Side-chain substitutions in a nanobody designed against a DUF4783 protein

The target was a DUF4783 domain-containing protein from Phaeodactylibacter, possibly a single domain of it.

Target sequence: MKSLLFLAFLLPSALQSPANLSAITQAISQGDATTLGNYFDDSVEVSILDKDDVYAKADAIGVVRQFFSQHRPSGWSTVHKGAARNNDSQYCIGNLSANGQTFRVYIYMKEKNGRQLIQELRFDRE

Starting nanobody, numbered sequentially: EVQLVESGGGLVQPGGSLRLSCAASGRLGSINSVAWFRQAPGQEREFVAGINFNKGTTLYADSVRGRFTNSRDNSKNTLYLQMNSLRAEDTAVYYCAAGSSTSPTGMIVPERMDYWGQGTLVTVSS

Predicted structure:
């Protein structure tokens, strides 16, 4: 029986950064508003098809869950990404396929206490 | 009314540098963000670099981060884009844009920008 302790020792916690854009976009592509909500800040600006407001995290999860129920996601493609020079904030622009429609999605994240948390999330018609 | 006038475009060799300027005039009191976008033939207009004054955020597209520096001179109402280490894929018409949105995602969305300059052509070619 070979121990997996060597592999665990070689996988430092830094590879599992608090905010991971890949995990965020995967949650969106799967319509998983609960998992996506793990990356929300305490307050998030959410825009759904030009209806925008600032929500507490739990309410933001609900609004996004409703959007996913109306437009079931099936795929994601990243269009553009970018960041502040010091990497304390990032944006991602992607296309979300849902029920045969394409939505342009804008994600803005800011570092807070060592984690990248979603500050703004927008779903626009393409 | 706000007017934006770009200057500084031209022909430059790969590896060269250019500095673009965007002079703003008119009723600037409602402007909360300024940005550079670029458009190559057959491509959609893409965000390059921008400054959101309300949040104090400066963002760069990943394709230019580390090579381009966005800055402003408040006393002259001028936005600058210093472009270093230019590559053939940087060839485009560069547009200055200004908007009233206080959010960082407002400046990365071209449809959210309220005022546009005429554009200045940058050609990177040997």
């Amino acid at each position: 029986m070979k121990s997996l302790l060597f592999l665990a020792f070689l996988l430092p916690s830094a590879l599992q950064s608090p905010a991971n854009l890949s995990a965020i976009t995967q949650a969106i592509s799967q319509g998983d508003a609960t998992t996506l909500g793990n990356y929300f800040d305490d307050s998030v600006e959410v825009s759904i098809l030009d209806k925008d407001d600032v929500y507490a995290k739990a309410d933001a999860i609900g609004v996004v869950r409703q959007f996913f129920s109306q437009h079931r996601p099936s795929g994601w493609s990243t269009v553009h990404k970018g960041a502040a020079r010091n990497n304390d904030s990032q944006y991602c622009i992607g296309n979300l396929s849902a029920n045969g429609q394409t939505f342009r999605v804008y994600i803005y994240m800011k570092e807070k206490n060592g984690r990248q948390l979603i500050q703004e999330l927008r779903f626009d018609r393409e | 009314e706000v007017q934006l006038v770009e200057s500084g475009g031209g022909l430059v060799q790969p590896g060269g540098s250019l500095r673009l300027s965007c002079a703003a005039s008119g009723r600037l009191g409602s402007i909360n963000s300024v940005a550079w976008f670029r458009q190559a033939p057959g491509q959609e207009r893409e965000f390059v670099a921008g400054i959101n004054f309300n949040k104090g955020t400066t963002l760069y597209a990943d394709s230019v981060r580390g090579r381009f520096t966005n800055s402003r001179d408040n006393s002259k109402n001028t936005l600058y884009l210093q472009m270093n280490s230019l590559r053939a894929e940087d060839t485009a018409v560069y547009y200055c844009a200004a908007g009233s949105s206080t959010s960082p995602t407002g400046m990365i969305v071209p449809e959210r920008m309220d005022y546009w300059g005429q554009g200045t052509l940058v050609t990177v070619s040997s």

All structures and substitution effects described here were predicted by computer, not measured.

Round 1. The binder's CDR3 received T to L at position 105 and I to L at position 108. T105 had hydrogen-bonded to target E120 and touched R122, while I108 had rested on target Y91, I93 and Y106. With these introduced, predicted binding improved, and the variant became the baseline, the design on which further substitutions were made. L105 lay against target Y106, Y108, E120 and R122, bonding to E120 through its backbone, while L108 kept only Y91. Leucine at 105 plausibly covered the aromatic surface better, though neither substitution was tested alone.

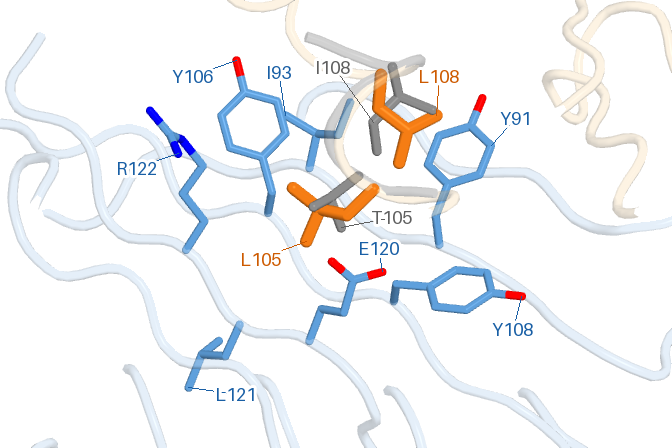
T to L at position 105 and I to L at 108 near target Y91, Y106, Y108 and E120, with old side chains gray, new ones orange and target residues blue. Dashes in these pictures mark polar contacts in a single prediction; the text goes by what most predictions agree on, which may be fewer bonds.

Round 2. The substitutions were T to S at position 57, T to I at 58, L to F at 108 and V to L at 109. Both CDR2 threonines had only grazed the target; L108 had touched target Y91, and V109 target Y106. Afterward, the modelled binder held on far more loosely than the baseline. F108 and L109 kept those partners and S57 bonded to target D88, but binder E44 lost its salt bridge to target R104, and binder L59 left Y91. The larger side chains may have shifted the fit.

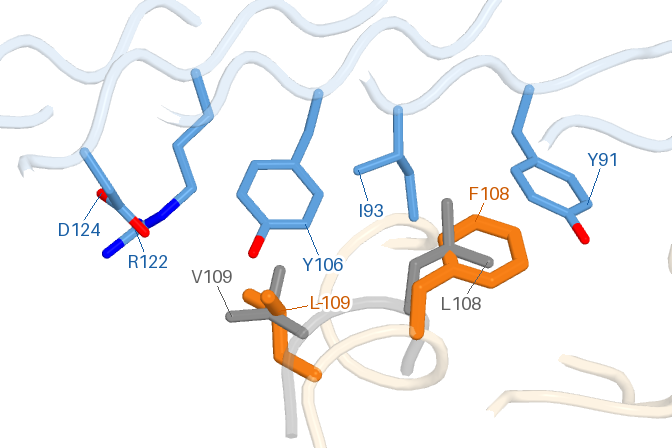
L to F at position 108 and V to L at 109, near target Y91 and Y106.

Round 3. This round combined L to D at position 59, P to F at 104, L to S at 105 and L to Y at 108. Binder L59, in CDR2, had nestled against target A83, A84, Y91 and Y108, and the other three had all touched target tyrosines. The predictions made this binder far inferior to the baseline. No reliable bound arrangement emerged, perhaps because polar residues replaced the well-packed L59 and L105.

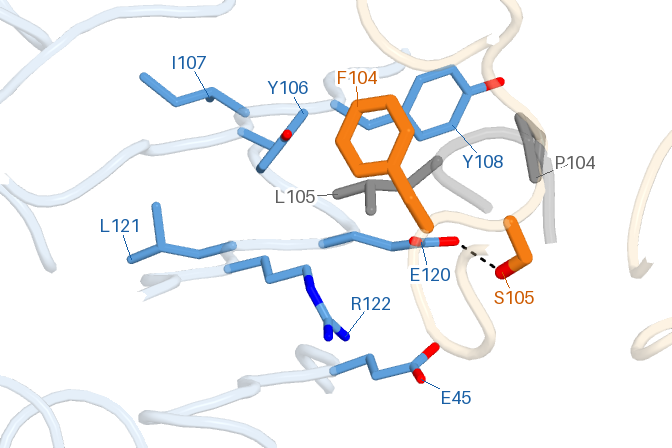
L to S at position 105 and P to F at 104, near target Y106, Y108 and E120.

Round 4. Next came T to L at position 58, P to K at 104, L to V at 108 and V to L at 109. T58 had skimmed target A83, A84 and R85; the others had touched target Y108, Y91 and Y106, respectively. The computed verdict was strongly unfavorable. Those contacts persisted, and K104 added a backbone bond to target E120, but binder L59 lost Y91 and L105 lost R122. Disturbed neighbors may have outweighed the new bond.

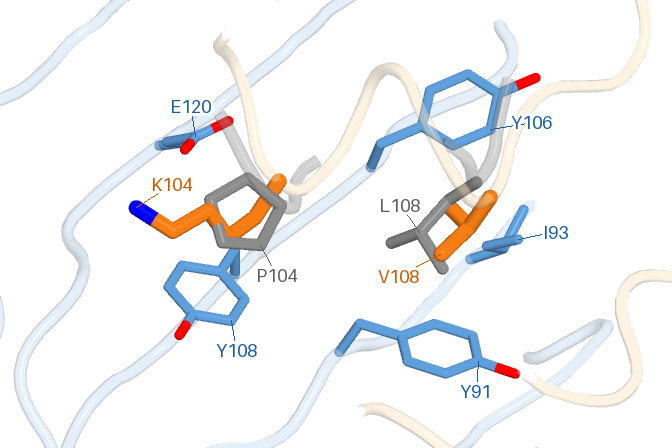
P to K at position 104 and L to V at 108, near target Y91, Y108 and E120.

Round 5. CDR3 took P to M at position 104, L to Y at 108, V to D at 109 and P to M at 110. The old residues had met target Y108, Y91, Y106 and, faintly, Y106 again. Binding dropped, per the model. The new tyrosine reached target I93, and D109 bonded to target Y106 but sat near the like-charged D124. That repulsion, or the lost bond from binder S103 to target E120, may have contributed.

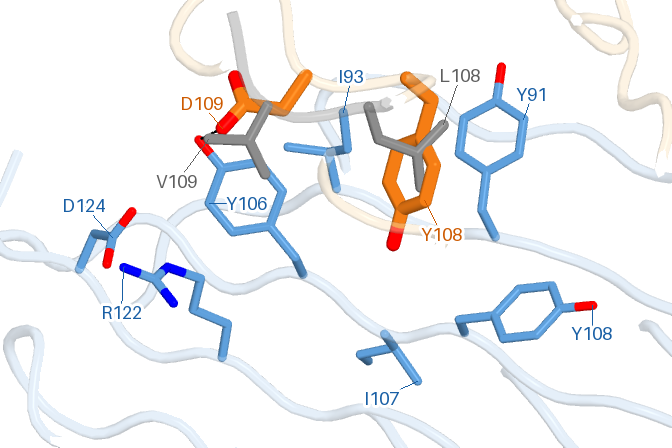
L to Y at position 108 and V to D at 109, near target Y91, Y106 and D124.

Round 6. The substitutions were E to D at position 111 and R to Q at 112. E111 had brushed target Y106, and R112 had leaned on target R122 despite their shared charge. With these in place, the target was predicted to be engaged about as well as before, and the baseline stayed. D111 had no lasting contact, while Q112 still touched R122. Removing the repulsion apparently mattered little.

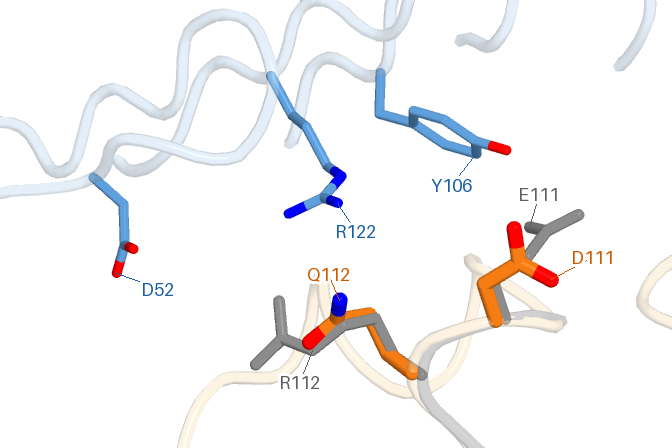
R to Q at position 112 and E to D at 111, near target Y106 and R122.

Round 7. This variant carried T to F at position 58, L to W at 105, V to L at 109 and E to M at 111. T58 and E111 had been marginal, V109 had touched target Y106, and L105 had spanned target Y106, Y108, E120 and R122. Once these were introduced, predicted binding weakened sharply. W105 reached target L121 but lost Y108 and the backbone bond to E120, and binder L59 also left Y108. Tryptophan may have been too bulky here.

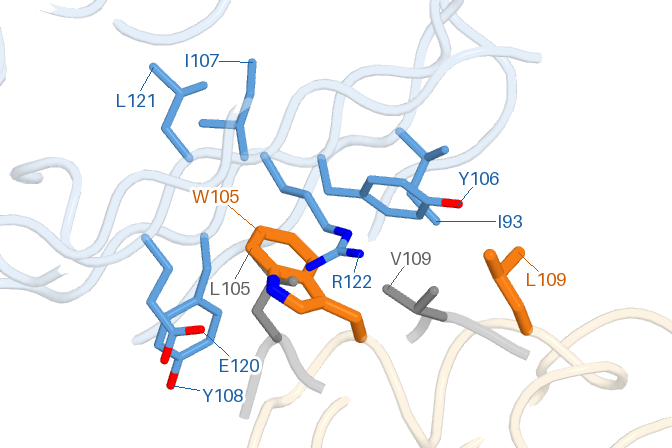
L to W at position 105 and V to L at 109, near target Y106, Y108 and L121.

Round 8. T to L at position 58 and P to K at 104 returned as a pair, replacing a light touch near target A84 and packing on target Y108. The modelled binder then held on more loosely than the baseline. K104 formed a salt bridge with target E120, yet binder L105 lost R122 and binder F68 lost its backbone bond to R85. The decline was smaller than in round 4, suggesting that V108, L109 or both had added to that loss.

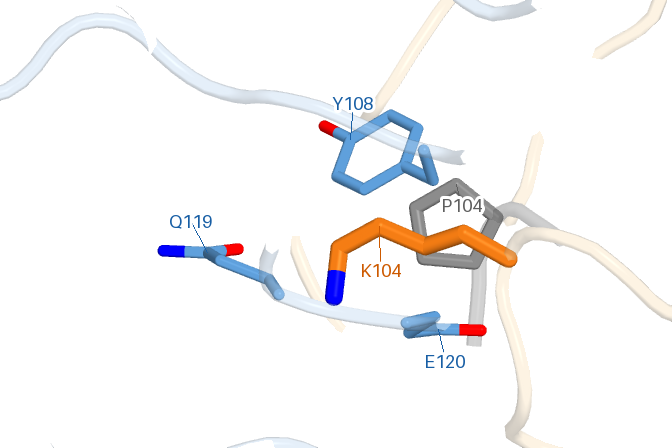
P to K at position 104, near target Y108 and E120.

Round 9. The binder received L to Q at position 59 and R to D at 112. L59 had contacted target A83, A84, Y91 and Y108, and R112 target R122. For expected binding, the result was far inferior to the baseline. D112 formed a salt bridge with target R104, but Q59 retained only Y91. Since R112 had been replaceable in round 6, the lost nonpolar packing at 59 was the likelier cause.

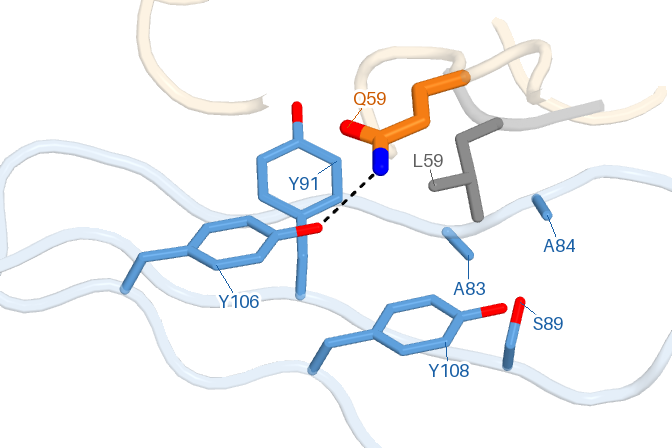
L to Q at position 59, near target A83, A84, Y91 and Y108.

Round 10. The substitutions were T to I at position 58, L to K at 105, L to I at 108 and R to Y at 112. T58 had been peripheral, both leucines had rested on target tyrosines, and R112 had touched target R122. The predicted verdict was heavily unfavorable. Y112 bonded to R122, but K105 left the tyrosines for a salt bridge with target E45, and I108 lost steady contact. Charge pairing seemed a poor trade for covering aromatic rings.

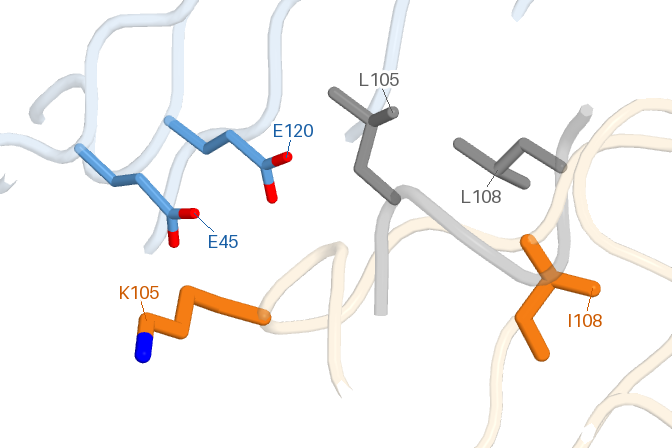
L to K at position 105 and L to I at 108, with target E45 and E120 and the old binder laid onto the new pose.

Round 11. L to R at position 59 was paired with P to D at 104; both old residues had packed against target Y108. Binding fell steeply, per the model, which found no dependable placement for the binder. Burying charges against a largely nonpolar patch was probably costly.

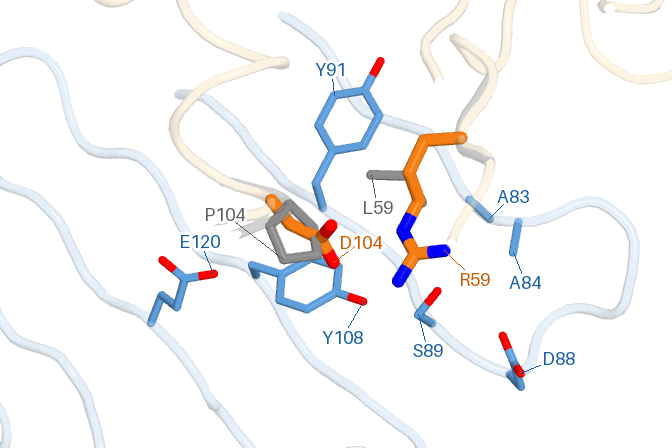
L to R at position 59 and P to D at 104, laid onto the earlier design's pose near target Y91, Y108 and E120.

Round 12. This round brought T to V at position 58, S to D at 103, L to Y at 108 and R to M at 112. T58 had grazed the target, S103 had bonded to target E120, L108 had touched Y91, and R112 had touched R122. With these in place, modelled engagement was much worse than the baseline's. D103 paired with target R122 but approached the like-charged D124. The new tyrosine spread over target H80, Y91, I93 and Y106, while binder L59 and P104 both left target Y108, so local gains may have cost packing elsewhere.

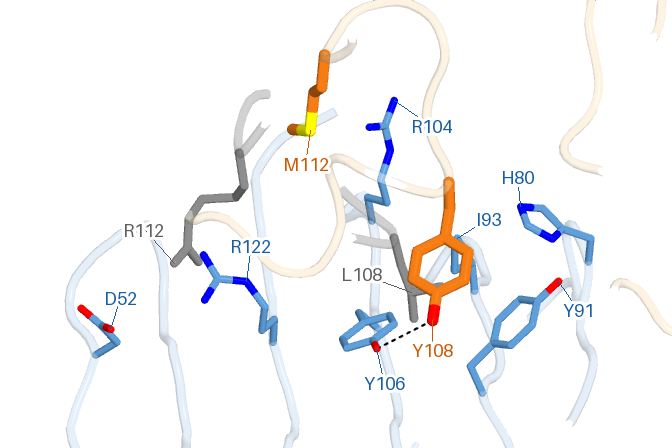
L to Y at position 108 and R to M at 112, near target H80, Y91, Y106 and R122.

Round 13. The substitutions were L to E at position 59, which had lain between target alanines and tyrosines, and V to T at 109, which had touched target Y106. Introducing them greatly weakened predicted binding. T109 kept Y106, and E59 hydrogen-bonded to target S89 and the A84 backbone but packed only against Y91. Polar bonds again seemed unable to replace leucine's coverage.

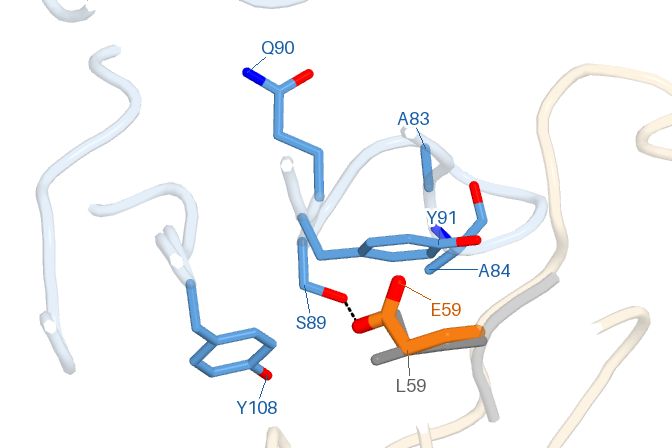
L to E at position 59, near target A84, S89 and Y91.

Round 14. The binder took I to V at position 31, V to M at 34, V to I at 109 and R to K at 112. The first two, in CDR1, had lacked stable contacts; V109 had touched target Y106, and R112 target R122. Afterward, the modelled binder held on about as tightly as the baseline, which was retained. I109 kept Y106 and K112 stayed near R122, consistent with conservative chemistry. Binder L105 lost R122 and its backbone bond to E120 without evident cost.

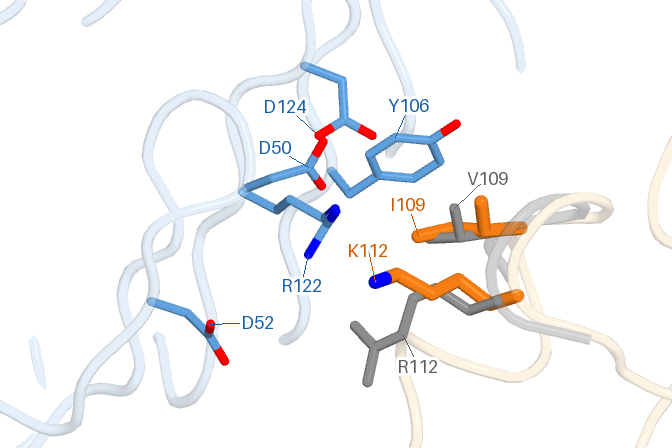
R to K at position 112 and V to I at 109, near target Y106 and R122.

Round 15. T to I at position 57 accompanied V to T at 109. T57 had brushed target S89 and Y108, and V109 had rested on target Y106. In predicted binding, the variant was inferior to the baseline. I57 packed against Y108 and T109 bonded to target R122, while binder E44 lost its salt bridge and L105 its backbone bond. These mixed changes did not clearly explain the decline.

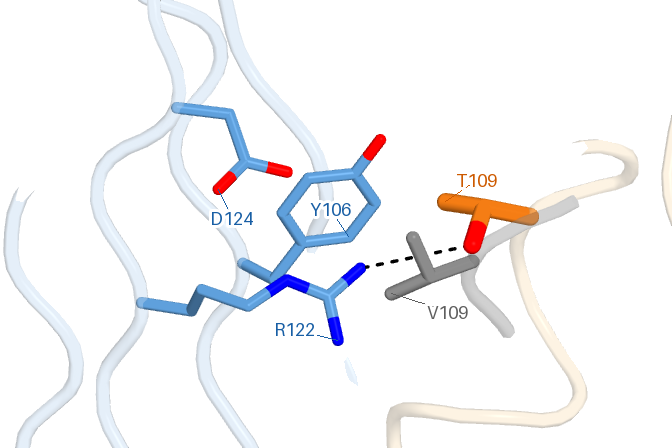
V to T at position 109, near target Y106 and R122.

Round 16. The substitutions were T to L at position 57, S to T at 103, V to P at 109 and R to P at 112. The old residues had met target Y108 (lightly), E120, Y106 and R122, respectively. The computed verdict was unfavorable. L57 packed against Y108 and T103 preserved the E120 bond, but P109 traded packing on Y106 for a backbone bond, and P112 lost contact. The prolines may have constrained CDR3 awkwardly.

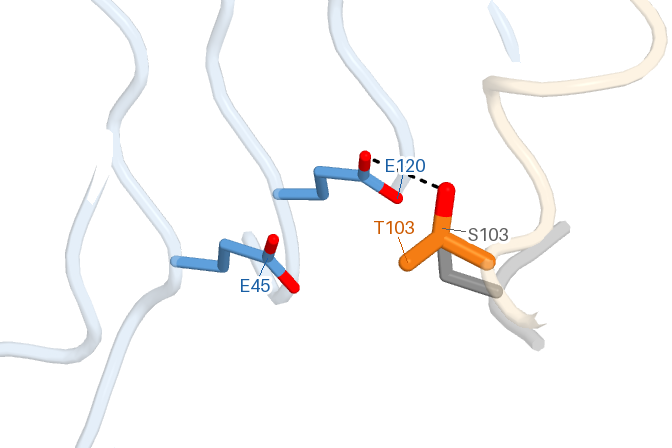
S to T at position 103, near target E45 and E120.

Round 17. CDR3 received S to T at position 103, L to F at 108, V to R at 109 and R to Q at 112, whose old residues had contacted target E120, Y91, Y106 and R122, respectively. Modelled binding dropped. T103 and F108 kept their partners, and R109 formed a salt bridge with target D124 but crowded the like-charged R122, which binder L105 left. Between these opposite target charges, either charge at 109 seemed to meet some repulsion.

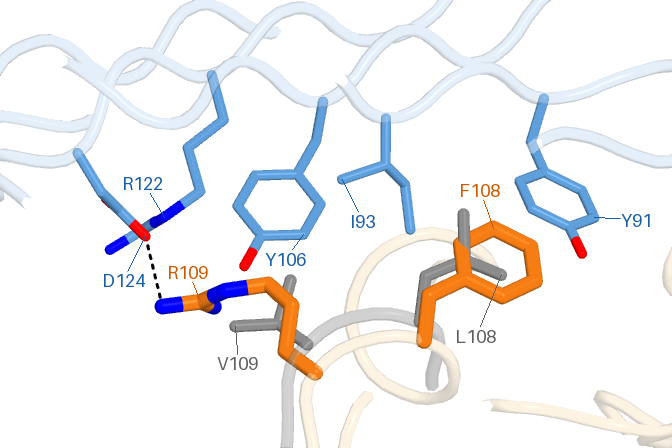
V to R at position 109 and L to F at 108, near target Y91, R122 and D124.

Round 18. The substitutions were P to V at position 104, G to V at 106, V to I at 109 and R to K at 112. G106 had lacked steady contact, while the others had touched target Y108, Y106 and R122, respectively. With these in place, the target was predicted to be engaged better, and this became the baseline. V104 kept Y108 and bonded to target E120 through its backbone, V106 grazed R122, I109 added R122, and K112 formed a salt bridge with target D50. In CDR2, binder K55 gained E120 and T57 bonded to Y108. Because I109 and K112 had appeared in the neutral round 14, the new valines probably contributed. M104 and K104 had also made the backbone bond, so a compact nonpolar side chain may have mattered more than that bond.

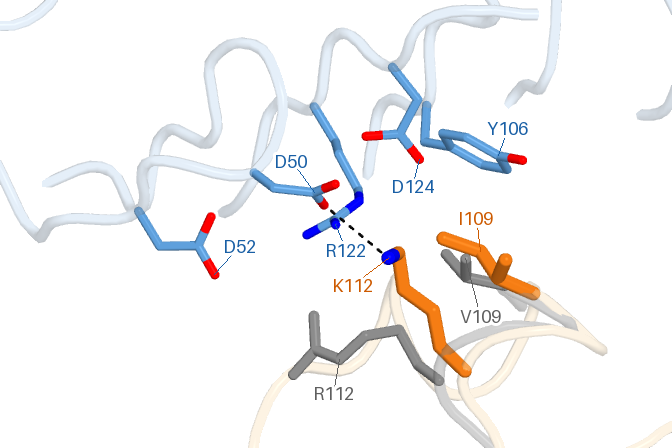
R to K at position 112 and V to I at 109, near target D50, Y106 and R122.

The best design combined rounds 1 and 18. It had a confidently modelled interface and was predicted to bind far better than the starting nanobody.

Final sequence: EVQLVESGGGLVQPGGSLRLSCAASGRLGSINSVAWFRQAPGQEREFVAGINFNKGTTLYADSVRGRFTNSRDNSKNTLYLQMNSLRAEDTAVYYCAAGSSTSVLVMLIPEKMDYWGQGTLVTVSS

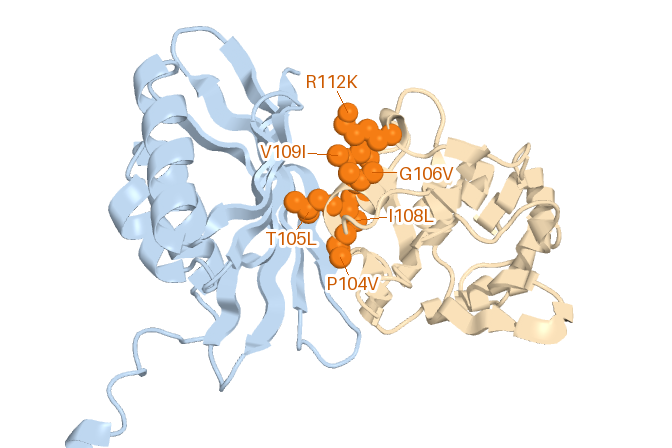
The final complex, with the target pale blue, the binder pale orange and side chains differing from the start as orange spheres.

The predictions favored covering the target's strand tyrosines, Y91, Y106 and Y108, with aliphatic side chains: leucine at binder positions 59, 105 and 108, valine at 104, and valine or isoleucine at 109. Around that core, binder K55, S103 and the backbone of 104 and 105 met target E120, while framework Y60 and D62 bonded backbone to backbone with target A83 and K81. Position 112 tolerated arginine, glutamine or lysine.

The predictions disfavored polar or charged residues at binder positions 59 and 105, charges at 104 and 109, and aromatics at 105 and 108. Variants replacing T57 or T58, or carrying L109, also consistently fared worse. These substitutions always came in groups, so individual blame remained uncertain, but new salt bridges and hydrogen bonds repeatedly failed to make up for lost packing on the tyrosines.